A glutamate on one of the target's helices sits where a nanobody's CDR1 and CDR3 loops meet, paired with arginines from one loop and flanked by greasy side chains from the other. The target is an immunity protein 40 domain-containing protein from Chlamydiota. The structures here are computed, so every effect on binding is a prediction, not a measurement.

Target sequence: MLKQKIKEKIIQKAISLEKYGINDLAWSKEDAKSLINAIMKDEIGILGGDVYKLTLNRLEPLCDNWSCEPIGTGSEEEYYSKSKSESLKYIENYPIQSGEEILFSITFTEKIG

Starting nanobody: DVQLVESGGGLVQPGGSLRLSCAASGRTFSNRAMGWFRQAPGKEREFVVAILSDGSTIDAVSLEGRFTISRDNAKNTVYLQINSLRPEDTAVYYCASSLVQISRYLRNPVFYFYWGQGTLVTVSS

Backbone model:
């Protein structure tokens, strides 16, 4: 109950990319990390994500992305855990220059929210 | 102990129809996408159809709508209806399940975690 309300609040912090012509949601670095941590024990995995740069109301898709393939992970449970930890590592280590606004879209194994 | 067990395969004449079943046990699969793949002798396993948990379906365009997937969540069972059978449909048919509910991923067998042992369909005059 309380954990569900926390997850809903973090999902609501998403920035809709619809006004830029992309049918997707994206999060700041810190909000993306908070979301992934909030679902760490849930039966949901992360297939990957894309990185965007936002400047003066323009959204620039970058060539940077990551993926977490299920093959070779052993089990669904191992995949849930490994895909989330790998995604946190990618986001944490992503270089952000001073003044840049970087957004991460995340593809989950199912819709969240 | 998750198991997927296919049944209903056999020998059928060209132009005939066949219904395959995939009985799942060990957990409920109503919240999983389910798919059918097939493998002809000497060929790679290929995608046939899939059904998502919301009932929406995806098929291989090359099969021209002759293959229809359905599910009965109360029986934890998935079906494949095959119509207008052709000799090139001869293959071992596999049922599989995926935790992914995103259509574009379900054509690729790497996103399926559980697989049945298969049921042979032979189409011969």

That glutamate is Glu76, with numbering sequential along each chain rather than by an antibody scheme. Swapped residues always belong to the nanobody, and the partners they touch belong to the target.

## Positions 99 and 100

The first variant puts arginine in place of Leu99 and tyrosine in place of Val100, both in CDR3. Leu99 rests against the target's Glu76, Tyr79, Tyr80 and Thr109, and Val100 against Leu47. Predicted binding is far worse, with no reliable pose. Added charge or bulk may disrupt this close packing.

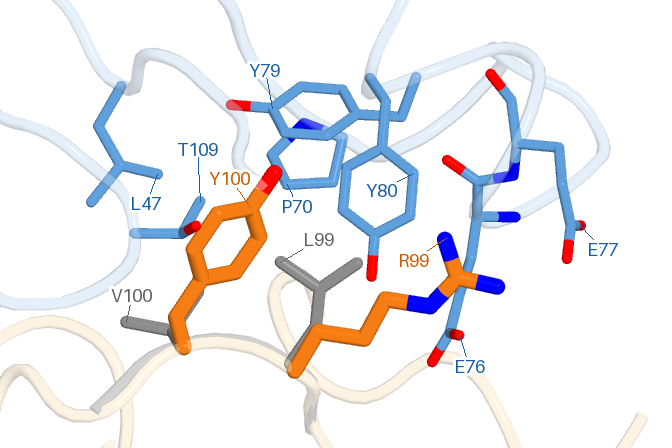
Arg99 and Tyr100 overlaid on the earlier pose near Leu47, Glu76 and Tyr80, with old side chains gray, new ones orange and target residues blue. Each close-up shows one of several predicted models, with close polar atoms joined by dashes; only those that persist from model to model count as bonds in the text.

## Positions 31 and 32

In CDR1, threonine goes in place of Asn31, which has no lasting contact, and lysine in place of Arg32, which forms a salt bridge with Glu76. The variant is predicted to bind about as well as the start, and is not kept. Lys32 preserves the bridge, so either positive side chain seems to serve here. The nanobody's Tyr114 gains a hydrogen bond to Glu76, while Arg27 loses its bridge to it.

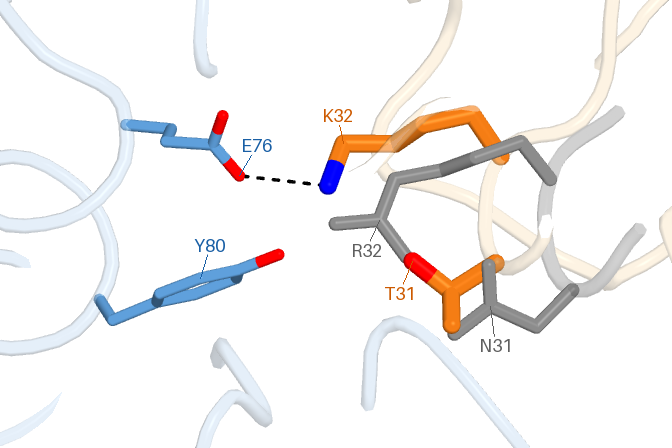
Thr31 and Lys32 with the target's Glu76 and Tyr80.

## Positions 113 and 114

Arginine goes in place of both Phe113 and Tyr114. Phe113 lies against Pro70, Ser75, Glu76 and Tyr79, and Tyr114 against Glu76. This variant is predicted to bind far worse and has no dependable pose. Positive charge near Glu76 apparently cannot make up for the lost rings.

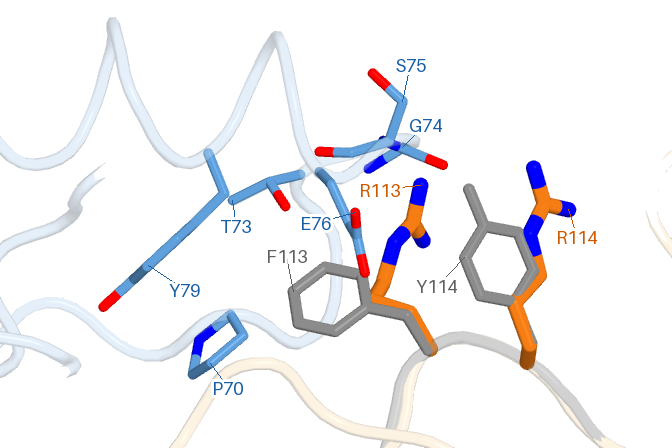
Arg113 and Arg114 overlaid on the earlier pose near Pro70, Glu76 and Tyr79.

## Positions 102 and 105

Next come threonine in place of Ile102, which only grazes Leu47, Phe108 and Thr109, and phenylalanine in place of Tyr105, which leans on Leu47. The prediction is far worse binding, without a trustworthy pose. The old contacts do not explain so large an effect from such modest swaps.

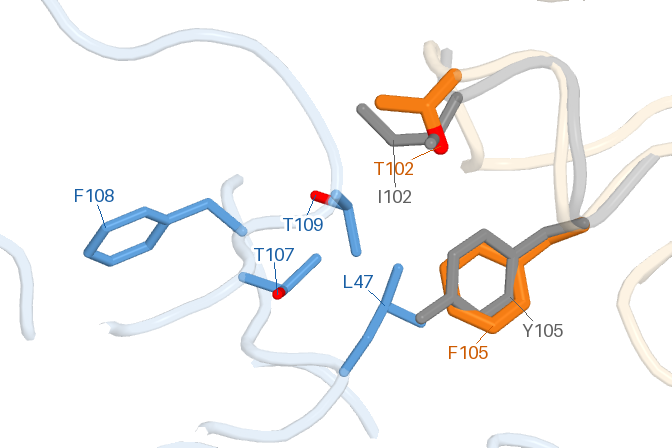
Thr102 and Phe105 overlaid on the earlier pose near Leu47, Phe108 and Thr109.

## Positions 102 and 111

This variant has tryptophan in place of both the loosely seated Ile102 and Phe111, which touches Leu47 and Pro70. It is predicted to bind far better and becomes the best design so far.

Trp102 packs against the target's Thr109 and Lys111 and hydrogen-bonds to the backbone of Phe108 and Thr109. Trp111 keeps the old contacts and reaches Tyr79, which Leu99 releases. Arg32 gains a bridge to Glu43, while Arg27 loses its bridge to Glu76. The larger rings probably fill spare room, and tryptophan's ring NH offers a hydrogen bond that isoleucine's side chain cannot. Either swap, or both, could be responsible.

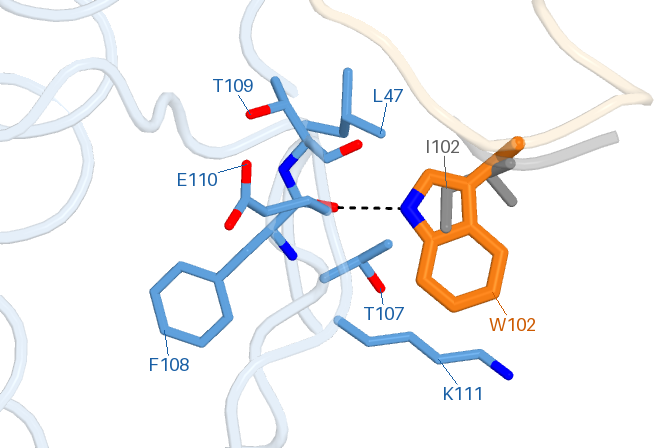
Trp102 beside the target's Phe108, Thr109 and Lys111.

## Positions 32 and 110

On this new base, tyrosine goes in place of Arg32, partner of Glu43 and Glu76, and tryptophan in place of Val110, which touches Pro70 and Ile71. Binding is predicted to be far worse. The pose shifts, Tyr32 merely brushes Glu76, Trp110 keeps only Pro70, and Trp102 lets go of Thr109. Lost charge pairing and excess bulk are both plausible causes.

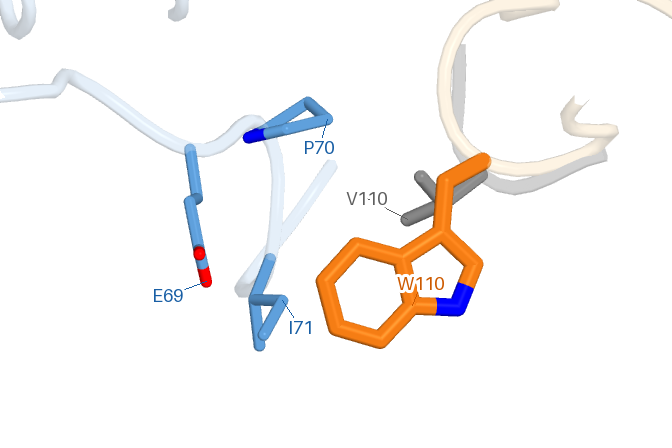
Trp110 beside the target's Pro70 and Ile71.

## Positions 27 and 105

Histidine goes in place of Arg27, which now bridges to Glu43 and Glu77, and arginine in place of Tyr105, the neighbor of Leu47. The variant is predicted to bind far worse, and no clear pose emerges. Mostly neutral histidine is probably a poor partner for glutamates, as is charged arginine for a leucine.

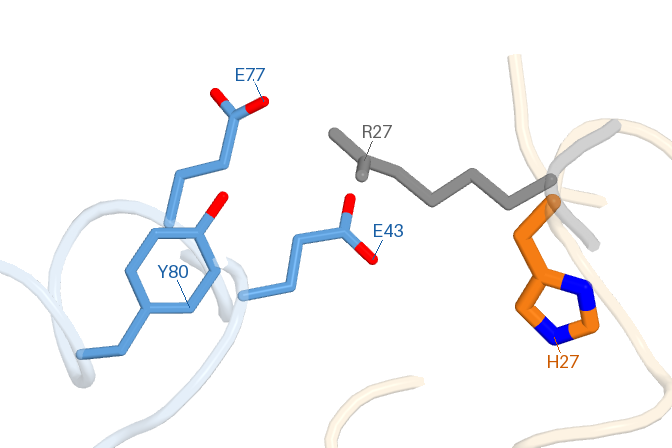
His27 overlaid on the earlier pose near Glu43, Glu77 and Tyr80.

## Positions 110 and 113

Here aspartate stands in place of Val110 and serine in place of Phe113, both of which pack around Pro70. Predicted binding is far worse. In a shifted pose, Asp110 makes a backbone-to-backbone hydrogen bond with Gly72, while Ser113 touches Ile71 and hydrogen-bonds to Glu76. Neither covers Pro70, suggesting that the polar contacts do not repay the lost nonpolar ones.

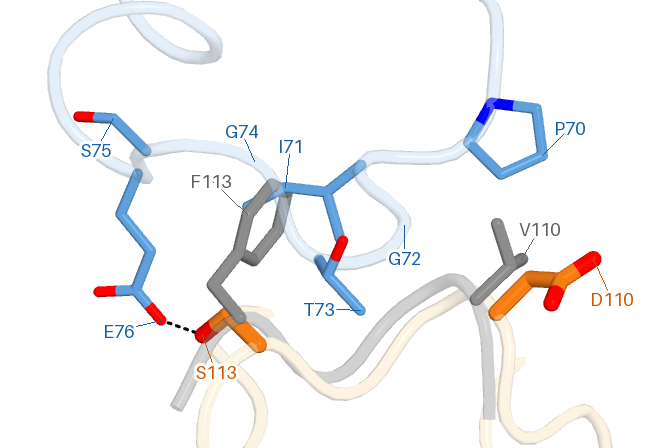
Asp110 and Ser113 with the target's Pro70, Gly72 and Glu76.

## Position 101

A single swap puts arginine in place of Gln101, which lies against the target's Glu110 and makes a backbone-to-backbone hydrogen bond with Thr109. It is predicted to bind far worse. Arg101 keeps both contacts and even adds a salt bridge to Glu110, but the nanobody's Leu99 and Val100 lose Thr109, and Arg32 loses Glu43. The loop may settle less favorably, though the contacts give no firm explanation.

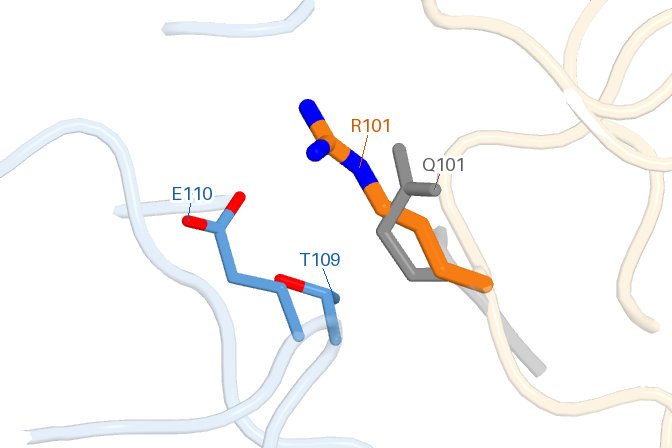
Arg101 beside the target's Thr109 and Glu110.

## Positions 99 and 100 again

Tyrosine goes in place of Leu99, now against Glu76, Tyr80 and Thr109, and lysine in place of Val100, against Leu47 and Thr109. The variant is predicted to bind far worse, with no credible pose. As before, a large ring and a charge seem ill-suited to this pair of positions.

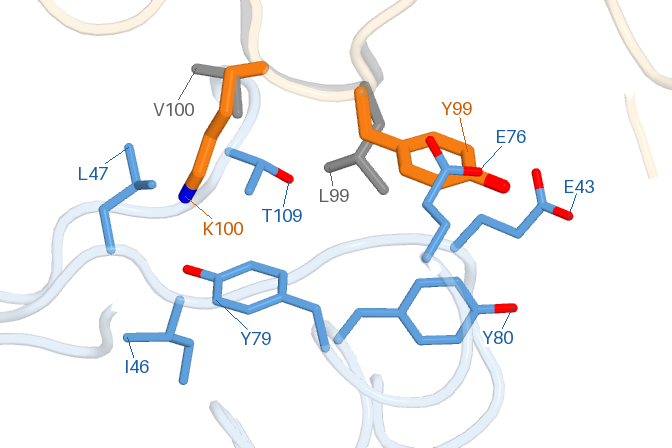
Tyr99 and Lys100 overlaid on the earlier pose near Leu47, Glu76, Tyr80 and Thr109.

## Positions 105 and 110

Leucine goes in place of both Tyr105, on Leu47, and Val110, on Pro70 and Ile71. The result is predicted to bind worse. Both leucines keep those partners, but Leu99 loses Thr109, Val100 loses Leu47 and Arg32 loses Glu43. Shape may matter here as well as greasiness.

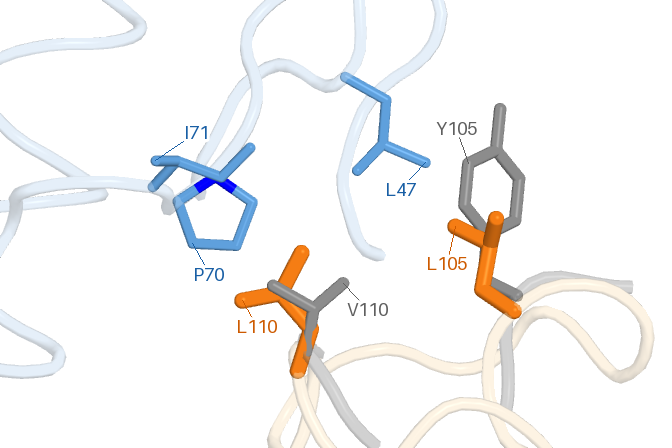
Leu105 and Leu110 with the target's Leu47, Pro70 and Ile71.

## Position 102

The only swap is alanine in place of Trp102, whose contacts run along the target's Phe108, Thr109 and Lys111. Predicted binding becomes far worse. Ala102 just skims Leu47 and Thr107, and the hydrogen bonds to the target's backbone vanish. This isolates Trp102 as important, most likely for both its broad ring and its hydrogen bonding.

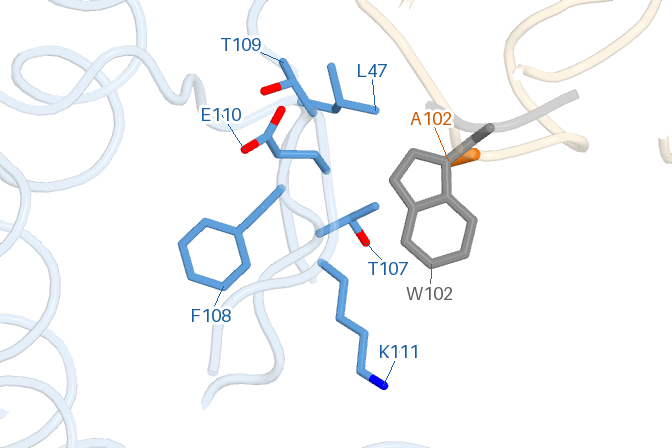
Ala102 with the target's Leu47, Thr107, Phe108 and Thr109.

## Positions 32 and 113

Leucine goes in place of Arg32, which pairs with Glu43 and Glu76, and asparagine in place of Phe113, which spans Pro70 to Tyr79. The variant is predicted to bind far worse and finds no settled pose. Losing the charge, the ring or both could account for it.

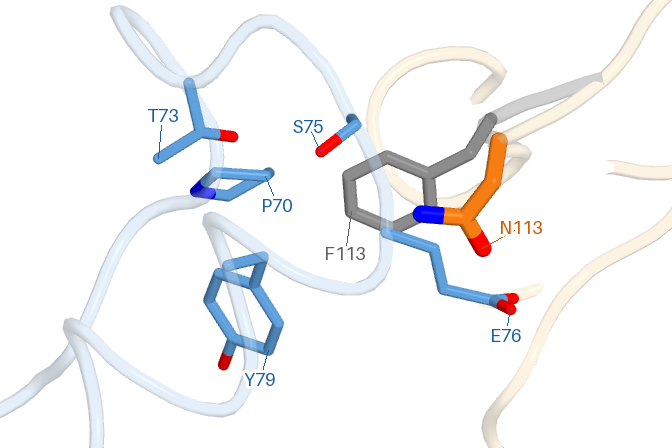
Asn113 overlaid on the earlier pose near Pro70, Glu76 and Tyr79.

## Positions 98 and 113

This variant has histidine in place of Ser98, which hardly reaches Glu76, and glutamine in place of Phe113, on the Pro70 and Tyr79 patch. The prediction is far worse binding, with the pose uncertain. Every polar replacement for Phe113 has fared badly, suggesting a need for its ring, though each came with a second swap.

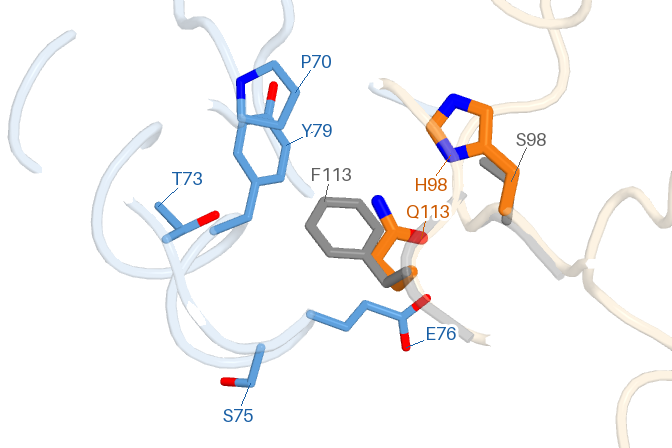
His98 and Gln113 overlaid on the earlier pose near Pro70, Glu76 and Tyr79.

## Positions 32 and 98

Lysine goes in place of both Arg32, the partner of Glu43 and Glu76, and Ser98, at the fringe of Glu76. The design is predicted to bind far worse, with no reliable pose. Lys32 was tolerated in the starting design, so suspicion falls on Lys98, which may be too long for its spot.

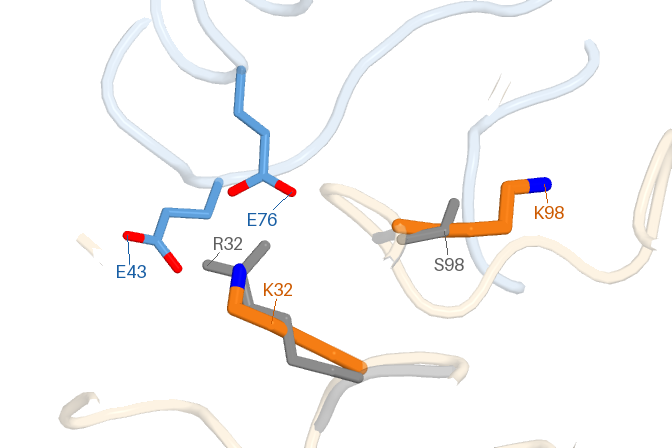
Lys32 and Lys98 overlaid on the earlier pose near Glu43 and Glu76.

## Positions 99 and 114

Isoleucine goes in place of Leu99, which touches Glu76, Tyr80 and Thr109, and threonine in place of Tyr114, which rests on Glu76. This variant is predicted to bind better and is now the best design so far. Ile99 keeps the same partners, while Thr114 only grazes Glu76. Arg32 loses Glu43 and Val100 loses Thr109, so those contacts seem dispensable. Isoleucine's branching may fit better, but the contacts do not show which swap helps.

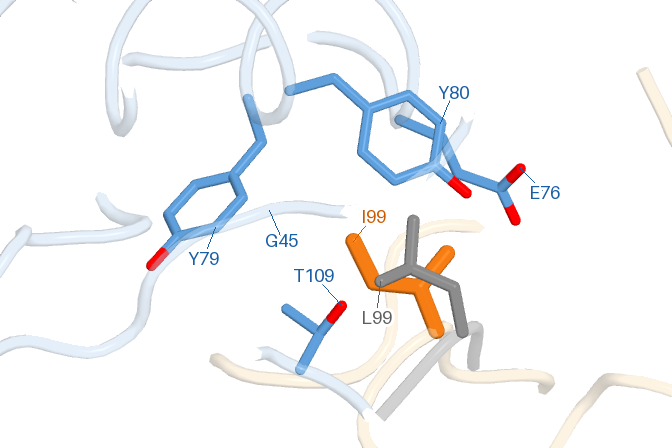
Ile99 among the target's Glu76, Tyr79, Tyr80 and Thr109.

## Positions 101 and 105

With those swaps retained, phenylalanine goes in place of Gln101, which holds Thr109 and Glu110, and alanine in place of Tyr105, on Leu47. Binding is predicted to be far worse. Phe101 packs along the target's Thr109, Glu110 and Lys111 but lacks the backbone hydrogen bond, and Ala105 has no lasting contact. Trp102 loses its hold on Phe108 and Lys111, perhaps displaced by the new ring.

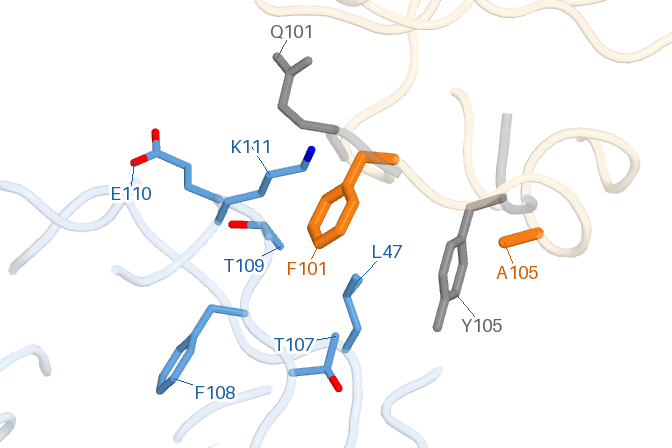
Phe101 and Ala105 with the target's Leu47, Thr109, Glu110 and Lys111.

## Positions 97 and 111

Asparagine goes in place of Ser97, which brushes Glu76, and methionine in place of Trp111, which covers Leu47, Pro70 and Tyr79. The variant is predicted to bind far worse. Asn97 gains a hydrogen bond to Glu76, but Met111 touches only Pro70, and Val110 slips off that proline. A slender chain probably cannot span this patch as the ring does.

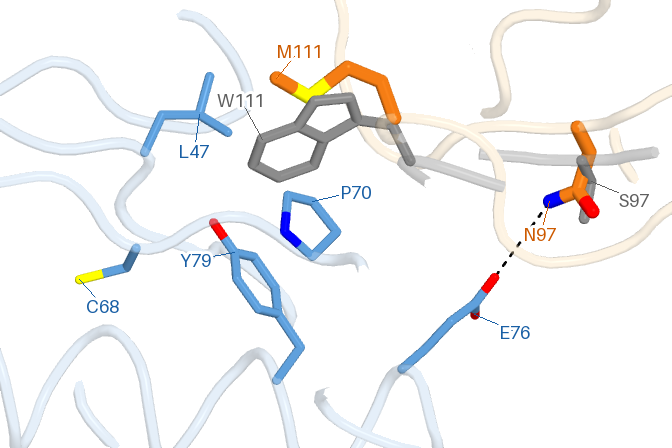
Asn97 and Met111 with the target's Leu47, Pro70, Glu76 and Tyr79.

## Position 104

Histidine goes in place of Arg104, which makes only a glancing contact with Thr107. It is predicted to bind better and is kept. His104 has no lasting target contact, while the nanobody's Arg27 regains its bridge to Glu76. The benefit may be indirect, as the contacts leave it largely unexplained.

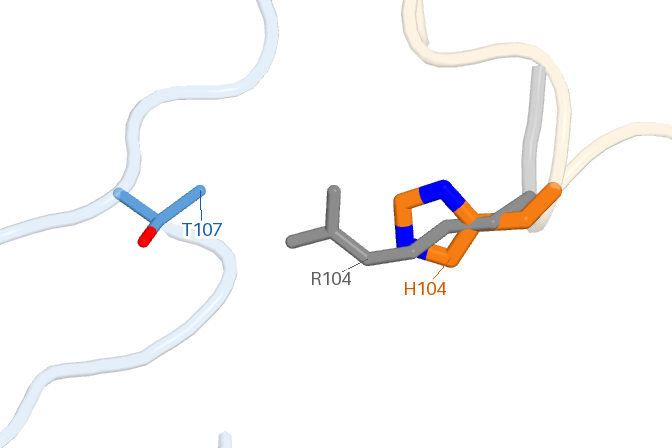
His104 and the target's Thr107.

## What this target wants

The best design overall carries Ile99, Trp102, His104, Trp111 and Thr114. It is predicted to bind far better than the start, with a confidently modeled interface.

Final nanobody: DVQLVESGGGLVQPGGSLRLSCAASGRTFSNRAMGWFRQAPGKEREFVVAILSDGSTIDAVSLEGRFTISRDNAKNTVYLQINSLRPEDTAVYYCASSIVQWSHYLRNPVWYFTWGQGTLVTVSS

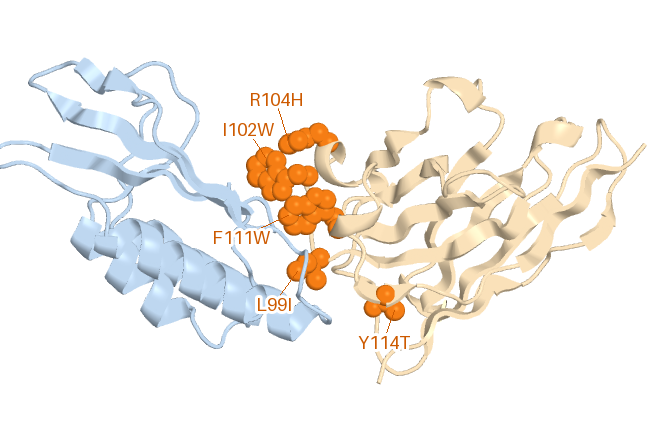
The whole final complex, with the target pale blue, the nanobody pale orange and the side chains that differ from the start as orange spheres.

The predictions favor an aromatic, closely packed CDR3. The clearest case is tryptophan at 102, packing against the target's Leu47, Thr107 and Lys111 and hydrogen-bonding to the Phe108 backbone. Evidence from paired swaps also favors tryptophan at 111 and phenylalanine at 113 over Pro70 and Tyr79, tyrosine at 105 on Leu47, and compact branched side chains at 99, 100 and 110. Glutamine at 101 preserves the backbone link to Thr109, and positive charges at 27 and 32 in CDR1 complement Glu76. Positions 104 and 114 need no firm target contact.

The predictions argue against charged or polar side chains in the packed positions, and against extra bulk at 98, 99, 100 or 110. They also caution against judging a swap by one new salt bridge or hydrogen bond, since several variants gain one and are still predicted to bind far worse.